# Designing a nanobody against subtilisin-chymotrypsin inhibitor-2A

The target was subtilisin-chymotrypsin inhibitor-2A from Aegilops tauschii.

Target sequence: MSTGKTSWPELVGTQTNPGLVIINHDRPDLQIVLLQVGTTVSPPGYHAERVAVFFDEQTGLIAAVPAVG

Starting nanobody, numbered sequentially along the chain: DVQLVESGGGLVQAGGSLRVSCAASGRTEYILTMGWFRQAPGKEREFVAAIDFLGGRTYYADSVKGRFTISRDSAKNTVYLQMNSLKPEDTAVYYCAASHVFSSKGRLREDEVDYWGQGTQVTVSS

Computed backbone of the complex, before any changes:
């Protein structure tokens, strides 16, 4: 069904808000969850409709690879 | 870490208008969606309206479409719900909600809400 992008390794270390815009542009069908790095996404497990974005609130930068799941 | 404070509730006659507001403070940079839910006595809390912080898109429950308008003042971290053509069925406690979740295709679900306000009463007399 979807052949869209599922991972954004290029966004690690970039500014969070521009990164969210890129993810939404690439995959407007996905739910984006914005989380502080070091926390866990809920609900647990793989979710094909979700991309968790972990950022470091001290730097304002994306701190882990955003990926579908 | 995020506090939501509602204001603007009250008593209004059917057909009238009322505007409620919600001011967010604290760690607001995580918030991607804000909105409103309401709960009438003896009923489950239900979604009313939401606005996302990426595109500024608005979402409404069918029961309020065309009558209610949600808007945001991003400089003040404040969200407003303008309620027009009020009906007695709109009587409820209105809760401000904020979420770390964004979806361009969906309403805000209650299980996605990370922060709730204390609620403001809206009463519509017939």

Nothing here was measured: the structures were computed, and every effect on binding was judged from a model's assessment of the predicted interface.

## CDR2 and the target helix

The first mutant carried L54A in the nanobody's CDR2 and was predicted to bind worse than the starting design, which served as the reference. L54 had rested against L20 in the target's helix, and with alanine in its place the model could not position the nanobody reliably. Alanine lacks most of leucine's nonpolar surface, so the loss of this hydrophobic contact was a likely cause. The substitution was dropped.

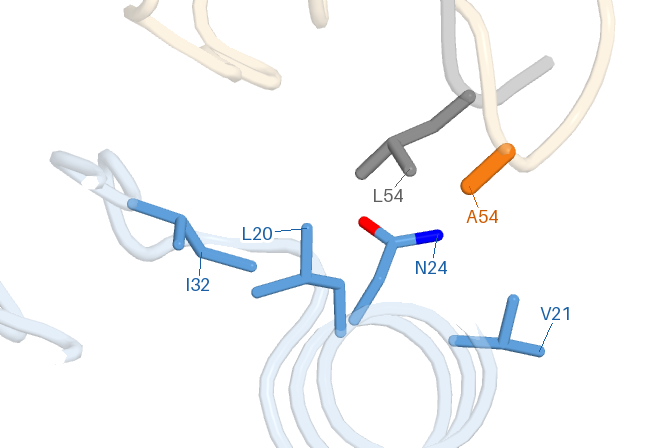
L54A is shown near target L20, V21, N24 and I32, with the old side chain in gray, the new one in orange and the target's residues in blue. The close-ups each come from a single predicted structure, whose polar contacts are dashed; the text counts only contacts that most of the models share.

At the next position in CDR2, G55I raised the predicted affinity. The glycine had made no steady contact, and the isoleucine only grazed target N24. Elsewhere, however, binder L54 gained a contact with V21 of the helix, and binder Y30 with target L35. The benefit may therefore have been indirect, with a branched residue restricting the loop and seating its neighbor more fully. This mutant became the reference.

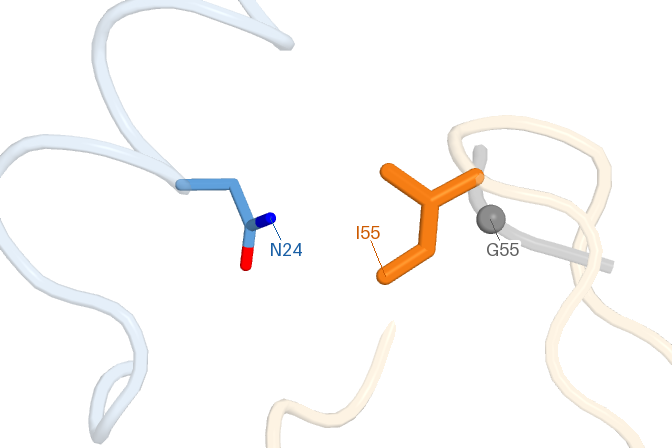
G55I is shown with target N24.

## CDR3 and the surface around the target's P28–L30 loop

Combining R27D in CDR1 with F102W in CDR3 gave a mutant that was predicted to bind worse. Binder R27 had formed a salt bridge with target E57, which an acidic aspartate could not replace, and binder Y30 also lost its hydrogen bond to E57. The tryptophan preserved what F102 had done, lying against target N24 and I32 and sharing a backbone hydrogen bond with I32. The visible damage was thus around E57, although the two substitutions could not be separated. Neither was kept.

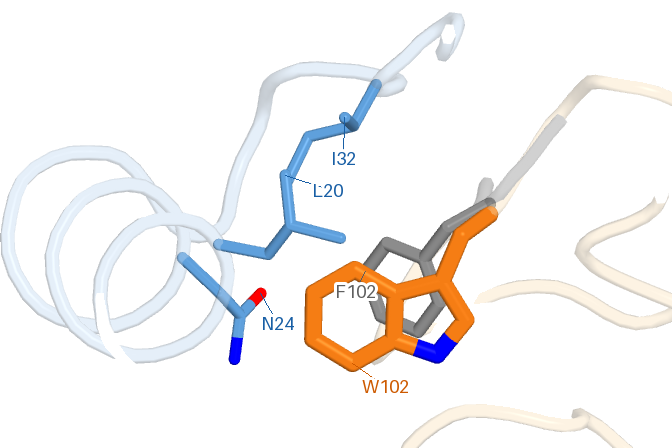
F102W is shown with target L20, N24 and I32.

With S104P and R107Y, both in CDR3, predicted affinity was much higher. S104 had donated a hydrogen bond to the backbone of target P28. Proline gave this up and instead lay against target D29, L30 and Q31, where the loop runs into a strand. Its ring offers a compact nonpolar surface and limits backbone motion, either of which could have helped. Position 107 made no steady contact as arginine or tyrosine, but an indirect contribution could not be excluded. Binder Y30 lost its contact with target L35. Both substitutions passed into the new reference.

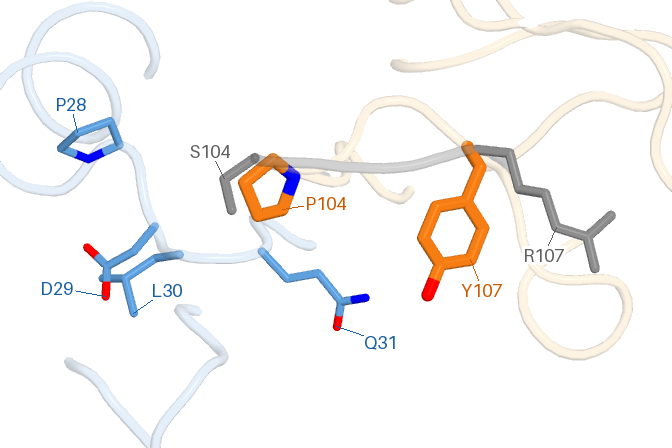
S104P and R107Y are shown with target P28, D29, L30 and Q31.

The mutant bearing I55V in CDR2 and P104R in CDR3 was predicted to bind far worse. No dependable arrangement of the complex emerged, so its contacts could not be read. Valine shortened a side chain that had only brushed target N24, while arginine replaced the ring that had covered target D29 to Q31. A long, flexible, charged residue may have fitted that surface poorly, even with acidic D29 nearby, but the share of each substitution remained unknown. The reference was unchanged.

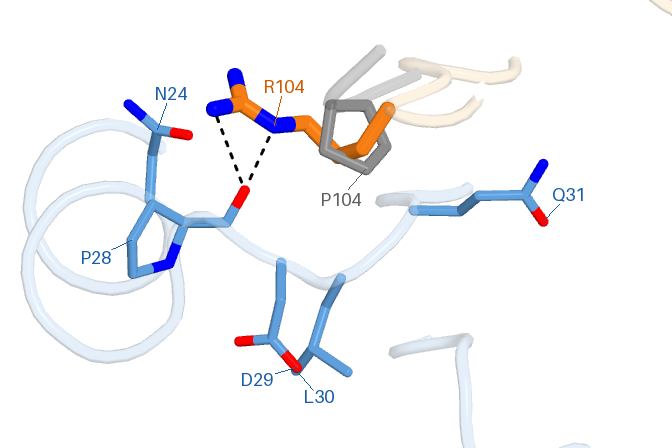
P104R is shown with target N24, P28, D29, L30 and Q31.

## Side chains between the target's helix and strand

L32F, alone in CDR1, sharply lowered the predicted affinity. Binder L32 had touched both L20 in the target's helix and L34 in its strand, and the phenylalanine mutant could not be placed on the target with confidence. Both residues are hydrophobic, so size and shape were the probable difficulty: a rigid aromatic ring may not have fitted where a branched aliphatic chain did. Leucine was retained.

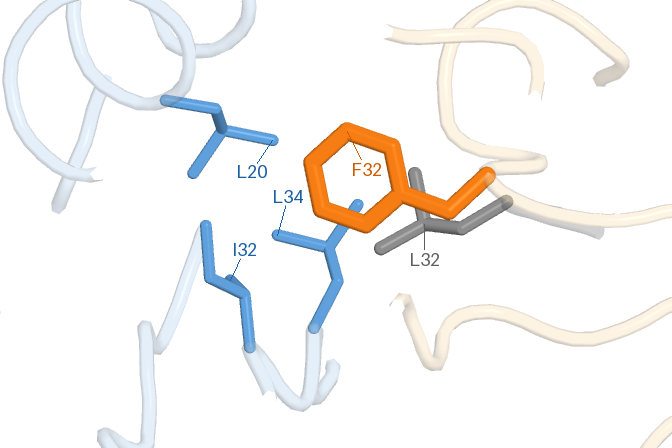
L32F is shown with target L20, I32 and L34.

The CDR3 pair F102L and D111G was also predicted to bind much worse. Leucine kept the backbone hydrogen bond to target I32 but lost the ring's contacts with N24 and I32. Position 111 had no steady target contact before or after, though glycine could have loosened the loop. The lost packing offered the more direct explanation, without proving it, and both substitutions were discarded.

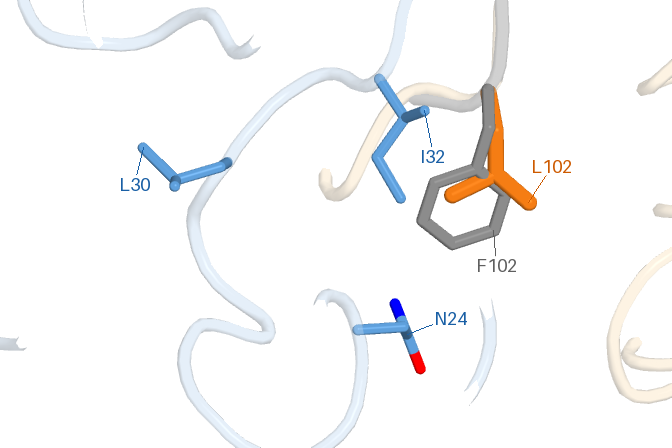
F102L is shown with target N24, L30 and I32.

When F102W was paired with E112S in CDR3, predicted affinity fell far below that of the reference. Tryptophan kept both the side-chain contact and the backbone bond with target I32, but this time it did not engage N24. Serine, much shorter than glutamate, lost the hydrogen bond that binder E112 had made to target Q31. Either loss could have mattered, and the pair was not carried forward.

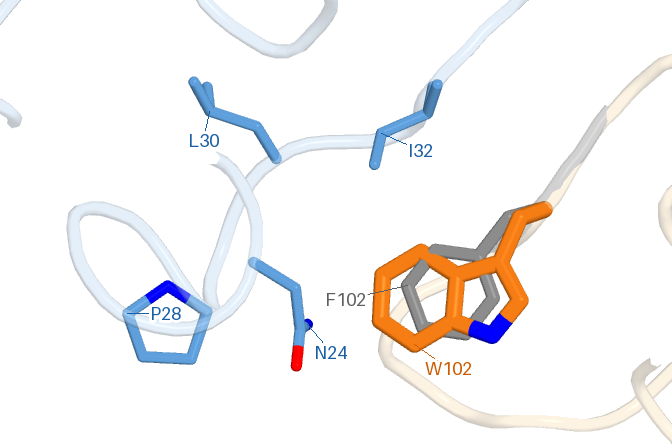
F102W is shown with target N24, P28, L30 and I32.

A mutant with the adjacent substitutions V101L and F102S was predicted to bind far worse. Leucine maintained valine's contacts with target Q31 and V33 and also reached R50. Serine stayed against target I32, kept the backbone bond and added hydrogen bonds involving Q31 and I32, but it lost N24. In CDR1, binder L32 parted from target L20, while Y30 regained L35. The new polar bonds apparently did not repay the lost packing on the helix, which is plausible because such bonds largely replace ones made with water. The reference stood.

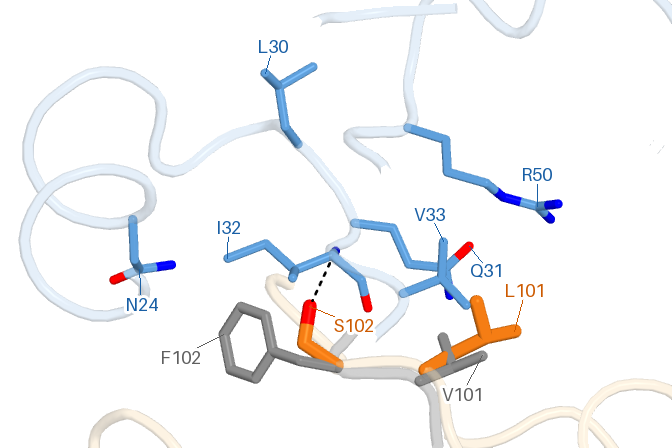
V101L and F102S are shown with target N24, L30, Q31, I32, V33 and R50.

F102V, made on its own, gave a much lower predicted affinity and isolated the role of this position. Valine still touched target I32 and kept the backbone hydrogen bond, but it fell short of N24. A small hydrophobic residue was evidently insufficient, and the phenyl ring seemed to be valuable because it spanned the gap from strand to helix. F102 was retained.

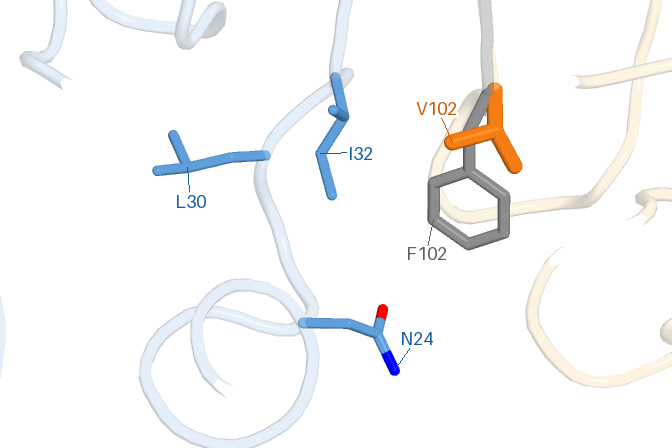
F102V is shown with target N24, L30 and I32.

## CDR1 beside target F55 and E57

Y30R in CDR1 together with F102Y in CDR3 was predicted to bind worse. Binder Y30 had lain against target Q36 and F55 and formed hydrogen bonds to Q36 and E57. Arginine kept only the F55 contact and formed no salt bridge to E57, despite its opposite charge. At position 102, tyrosine preserved the interactions with target I32 but met N24 through a hydrogen bond in place of ring packing. Either exchange might have been unfavorable, and neither was adopted.

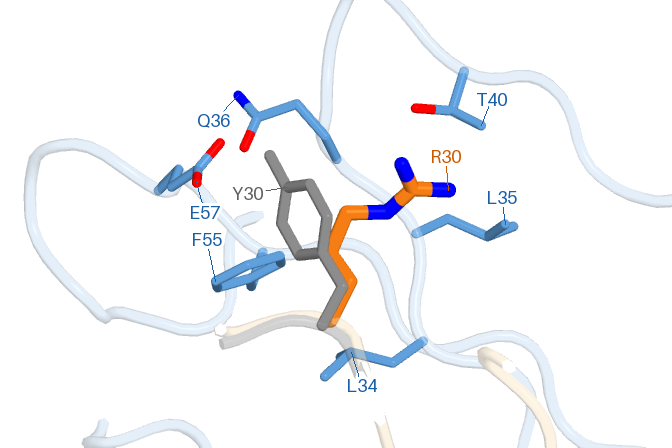
Y30R is shown with target L34, L35, Q36, T40, F55 and E57.

Predicted affinity was likewise lower for the CDR1 pair R27D and Y30S. In this reference, binder R27 only skimmed target E57, but aspartate put a negative charge close to that glutamate. Serine at position 30 touched target L34 and F55 while losing tyrosine's hydrogen bonds to Q36 and E57. Charge repulsion and the removal of a large ring were both reasonable explanations. The reference was kept.

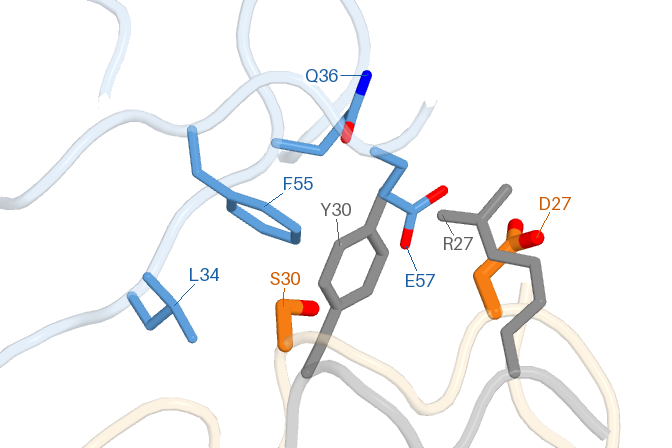
R27D and Y30S are shown with target L34, Q36, F55 and E57.

The mutant with E29I in CDR1 and V101L in CDR3 was predicted to bind worse. Isoleucine removed a negative charge from beside target E57 and contacted both F55 and E57, and binder Y30 gained contacts with target L34 and L35. Leucine at position 101, however, held only target Q31 and lost V33. That loss might have outweighed the apparent gains, but leucine had reached V33 in the earlier V101L mutant, so the contacts gave no firm explanation. Both substitutions were set aside.

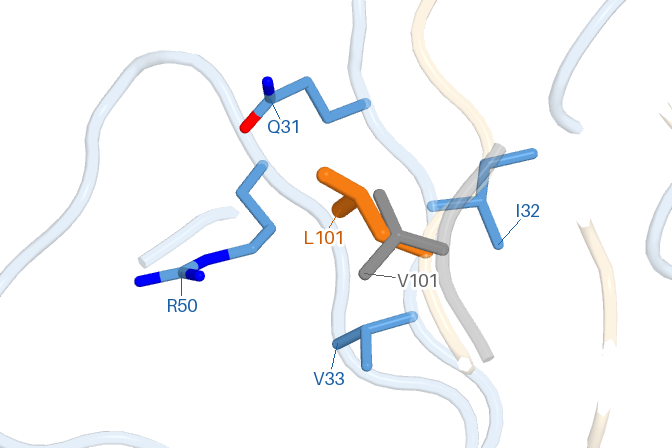
V101L is shown with target Q31, I32, V33 and R50.

## CDR3 along the target strand

H100Y and V101I, neighbors in CDR3, yielded a mutant that was predicted to bind better. Tyrosine kept histidine's backbone hydrogen bond to target L34 and added side-chain packing against that leucine. Isoleucine preserved the contacts with target Q31 and V33. Like valine, and unlike leucine, it branches at the beta carbon, which suits an extended backbone.

CDR1 shifted as well. Binder Y30 left target Q36 and met T16 and N17 in the helix, while binder E29 no longer lay close to target E57 and gained a backbone hydrogen bond to N17. The improvement could have come from either substitution, directly or through this rearrangement, and the double mutant became the reference.

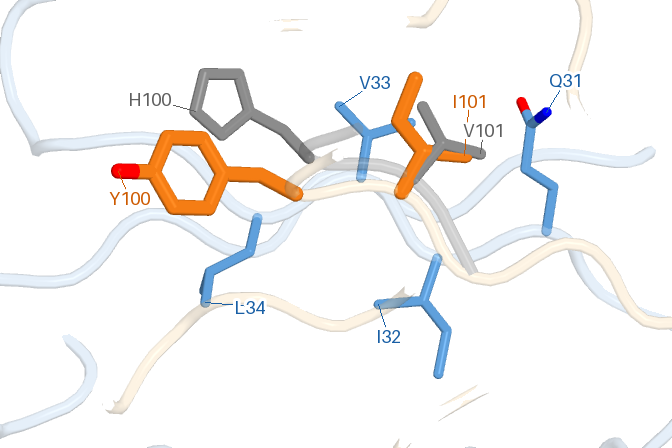
H100Y and V101I are shown with target Q31, I32, V33 and L34.

Introducing F102L with S103R lowered the predicted affinity greatly. Leucine again retained only the backbone bond to target I32, losing the packing on N24 and I32. Binder S103 had made no steady contact, whereas arginine lay against target Q31. In CDR1, binder L32 gained target L34 and Y30 lost N17. The added contacts did not appear to compensate, and the mutant was rejected.

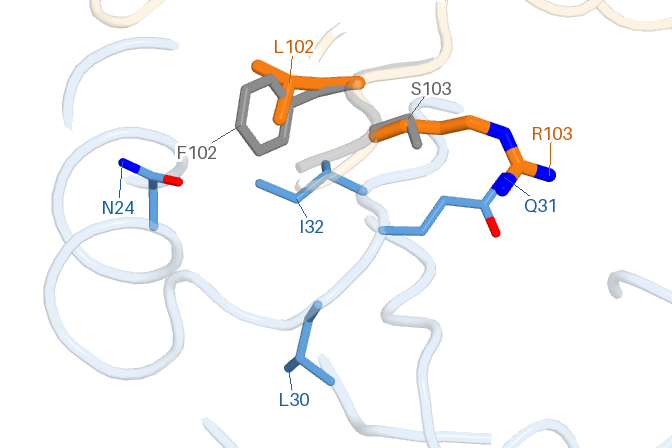
F102L and S103R are shown with target N24, L30, Q31 and I32.

F102L combined with F53L in CDR2 was predicted to bind worse, though by less than the preceding mutant. Leucine at position 102 showed the same loss of side-chain contacts. Position 53 did not steadily touch the target in either form, but the contact with target N24 passed from binder L54 to I55, suggesting a small shift in CDR2. Leucine's repeated inability to cover N24 and I32 fitted the idea that position 102 needed a ring. The reference did not change.

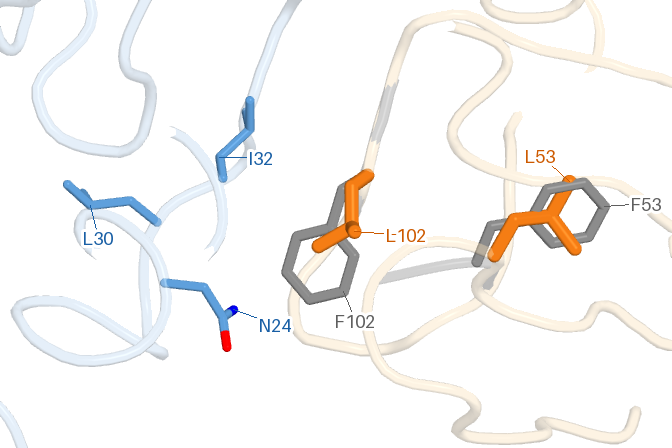
F53L and F102L are shown with target N24, L30 and I32.

## CDR3 around target Q31

The single substitution E112D reduced the predicted affinity. Binder E112 had formed a hydrogen bond to target Q31, whereas aspartate, shorter by one methylene group, scarcely reached it. Because the charge was the same, side-chain length seemed to be the deciding property. Glutamate was retained.

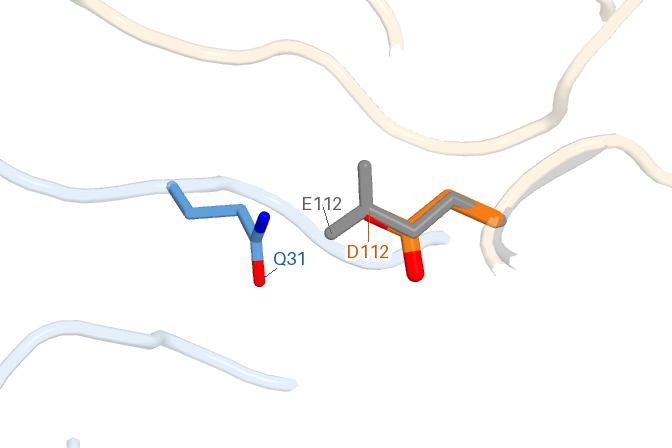
E112D is shown with target Q31.

With S103R and E112D together, the nanobody was predicted to bind far worse. Arginine made only marginal contact with target Q31, and aspartate had no steady contact at all. Binder Y100 also lost its packing on target L34 and Y30 lost N17, although binder L32 gained L34. The drop exceeded that for E112D alone, suggesting that the arginine added a cost of its own. Neither substitution was kept.

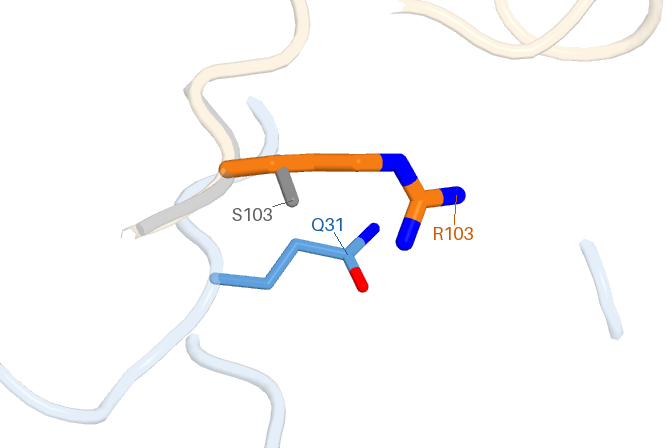
S103R is shown with target Q31.

S103R by itself gave a lower predicted affinity than the reference. Arginine lay against target Q31, where serine had made no steady contact, but the hydrogen bond from binder E112 to Q31 disappeared. The bulky side chain may have disturbed the arrangement around Q31, gaining a contact at the expense of a more useful one. Serine was retained.

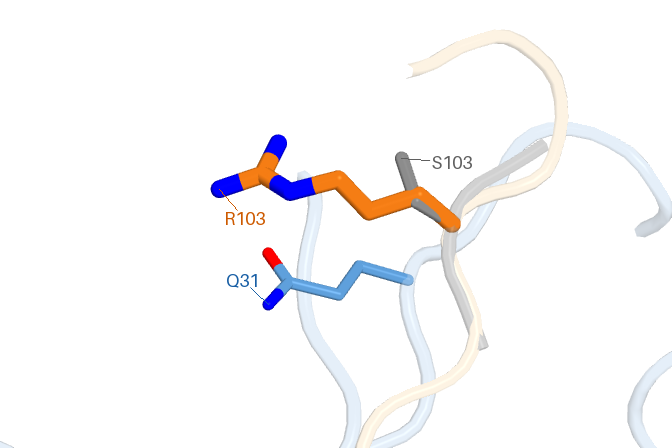
S103R is shown with target Q31.

## What the target wants from a binder

The best design carried G55I, H100Y, V101I, S104P and R107Y. Its interface was modelled with confidence, and it was predicted to bind far better than the starting nanobody.

Final sequence: DVQLVESGGGLVQAGGSLRVSCAASGRTEYILTMGWFRQAPGKEREFVAAIDFLIGRTYYADSVKGRFTISRDSAKNTVYLQMNSLKPEDTAVYYCAASYIFSPKGYLREDEVDYWGQGTQVTVSS

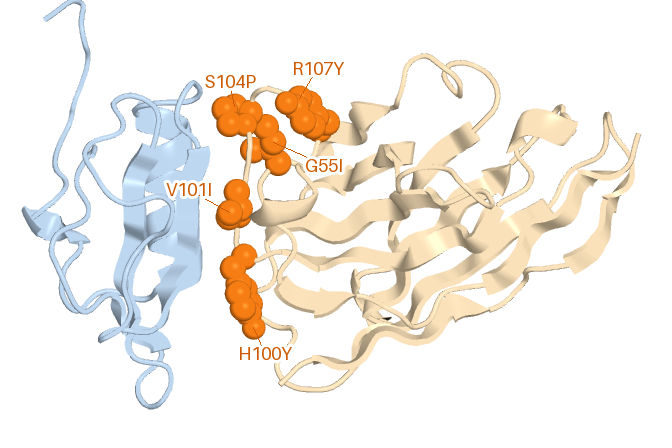
The whole final complex is shown with the target in pale blue, the nanobody in pale orange and the side chains that differ from the start as orange spheres.

The predictions favored a CDR3 that ran along the target's Q31–L34 strand, with backbone hydrogen bonds from binder positions 100 and 102 and closely fitted side chains around them. Phenylalanine at 102 bridged target I32 and N24, and every mutant that replaced it fared worse, although only valine was tested alone. Tyrosine at 100 with beta-branched isoleucine at 101 suited target L34, V33 and Q31. Proline at 104, introduced with Y107, covered target D29 to Q31. Position 112 favored a glutamate long enough to reach Q31, and position 103 favored serine over arginine.

Against the target's helix, the predictions favored leucines at binder positions 32 and 54, supported by isoleucine at 55. In CDR1, the preferred design kept Y30 against target T16, N17, L34 and F55, and R27 paired with target E57, though neither position was tested alone.

The changes to avoid, on these predictions, were shrinking binder L54, F102 or E112, enlarging L32 to an aromatic ring, placing arginine at 103 and, less certainly, putting an acidic residue at 27 or arginine at 104. Extra hydrogen bonds or contacts were no guarantee of higher predicted affinity when they came at the cost of existing ones.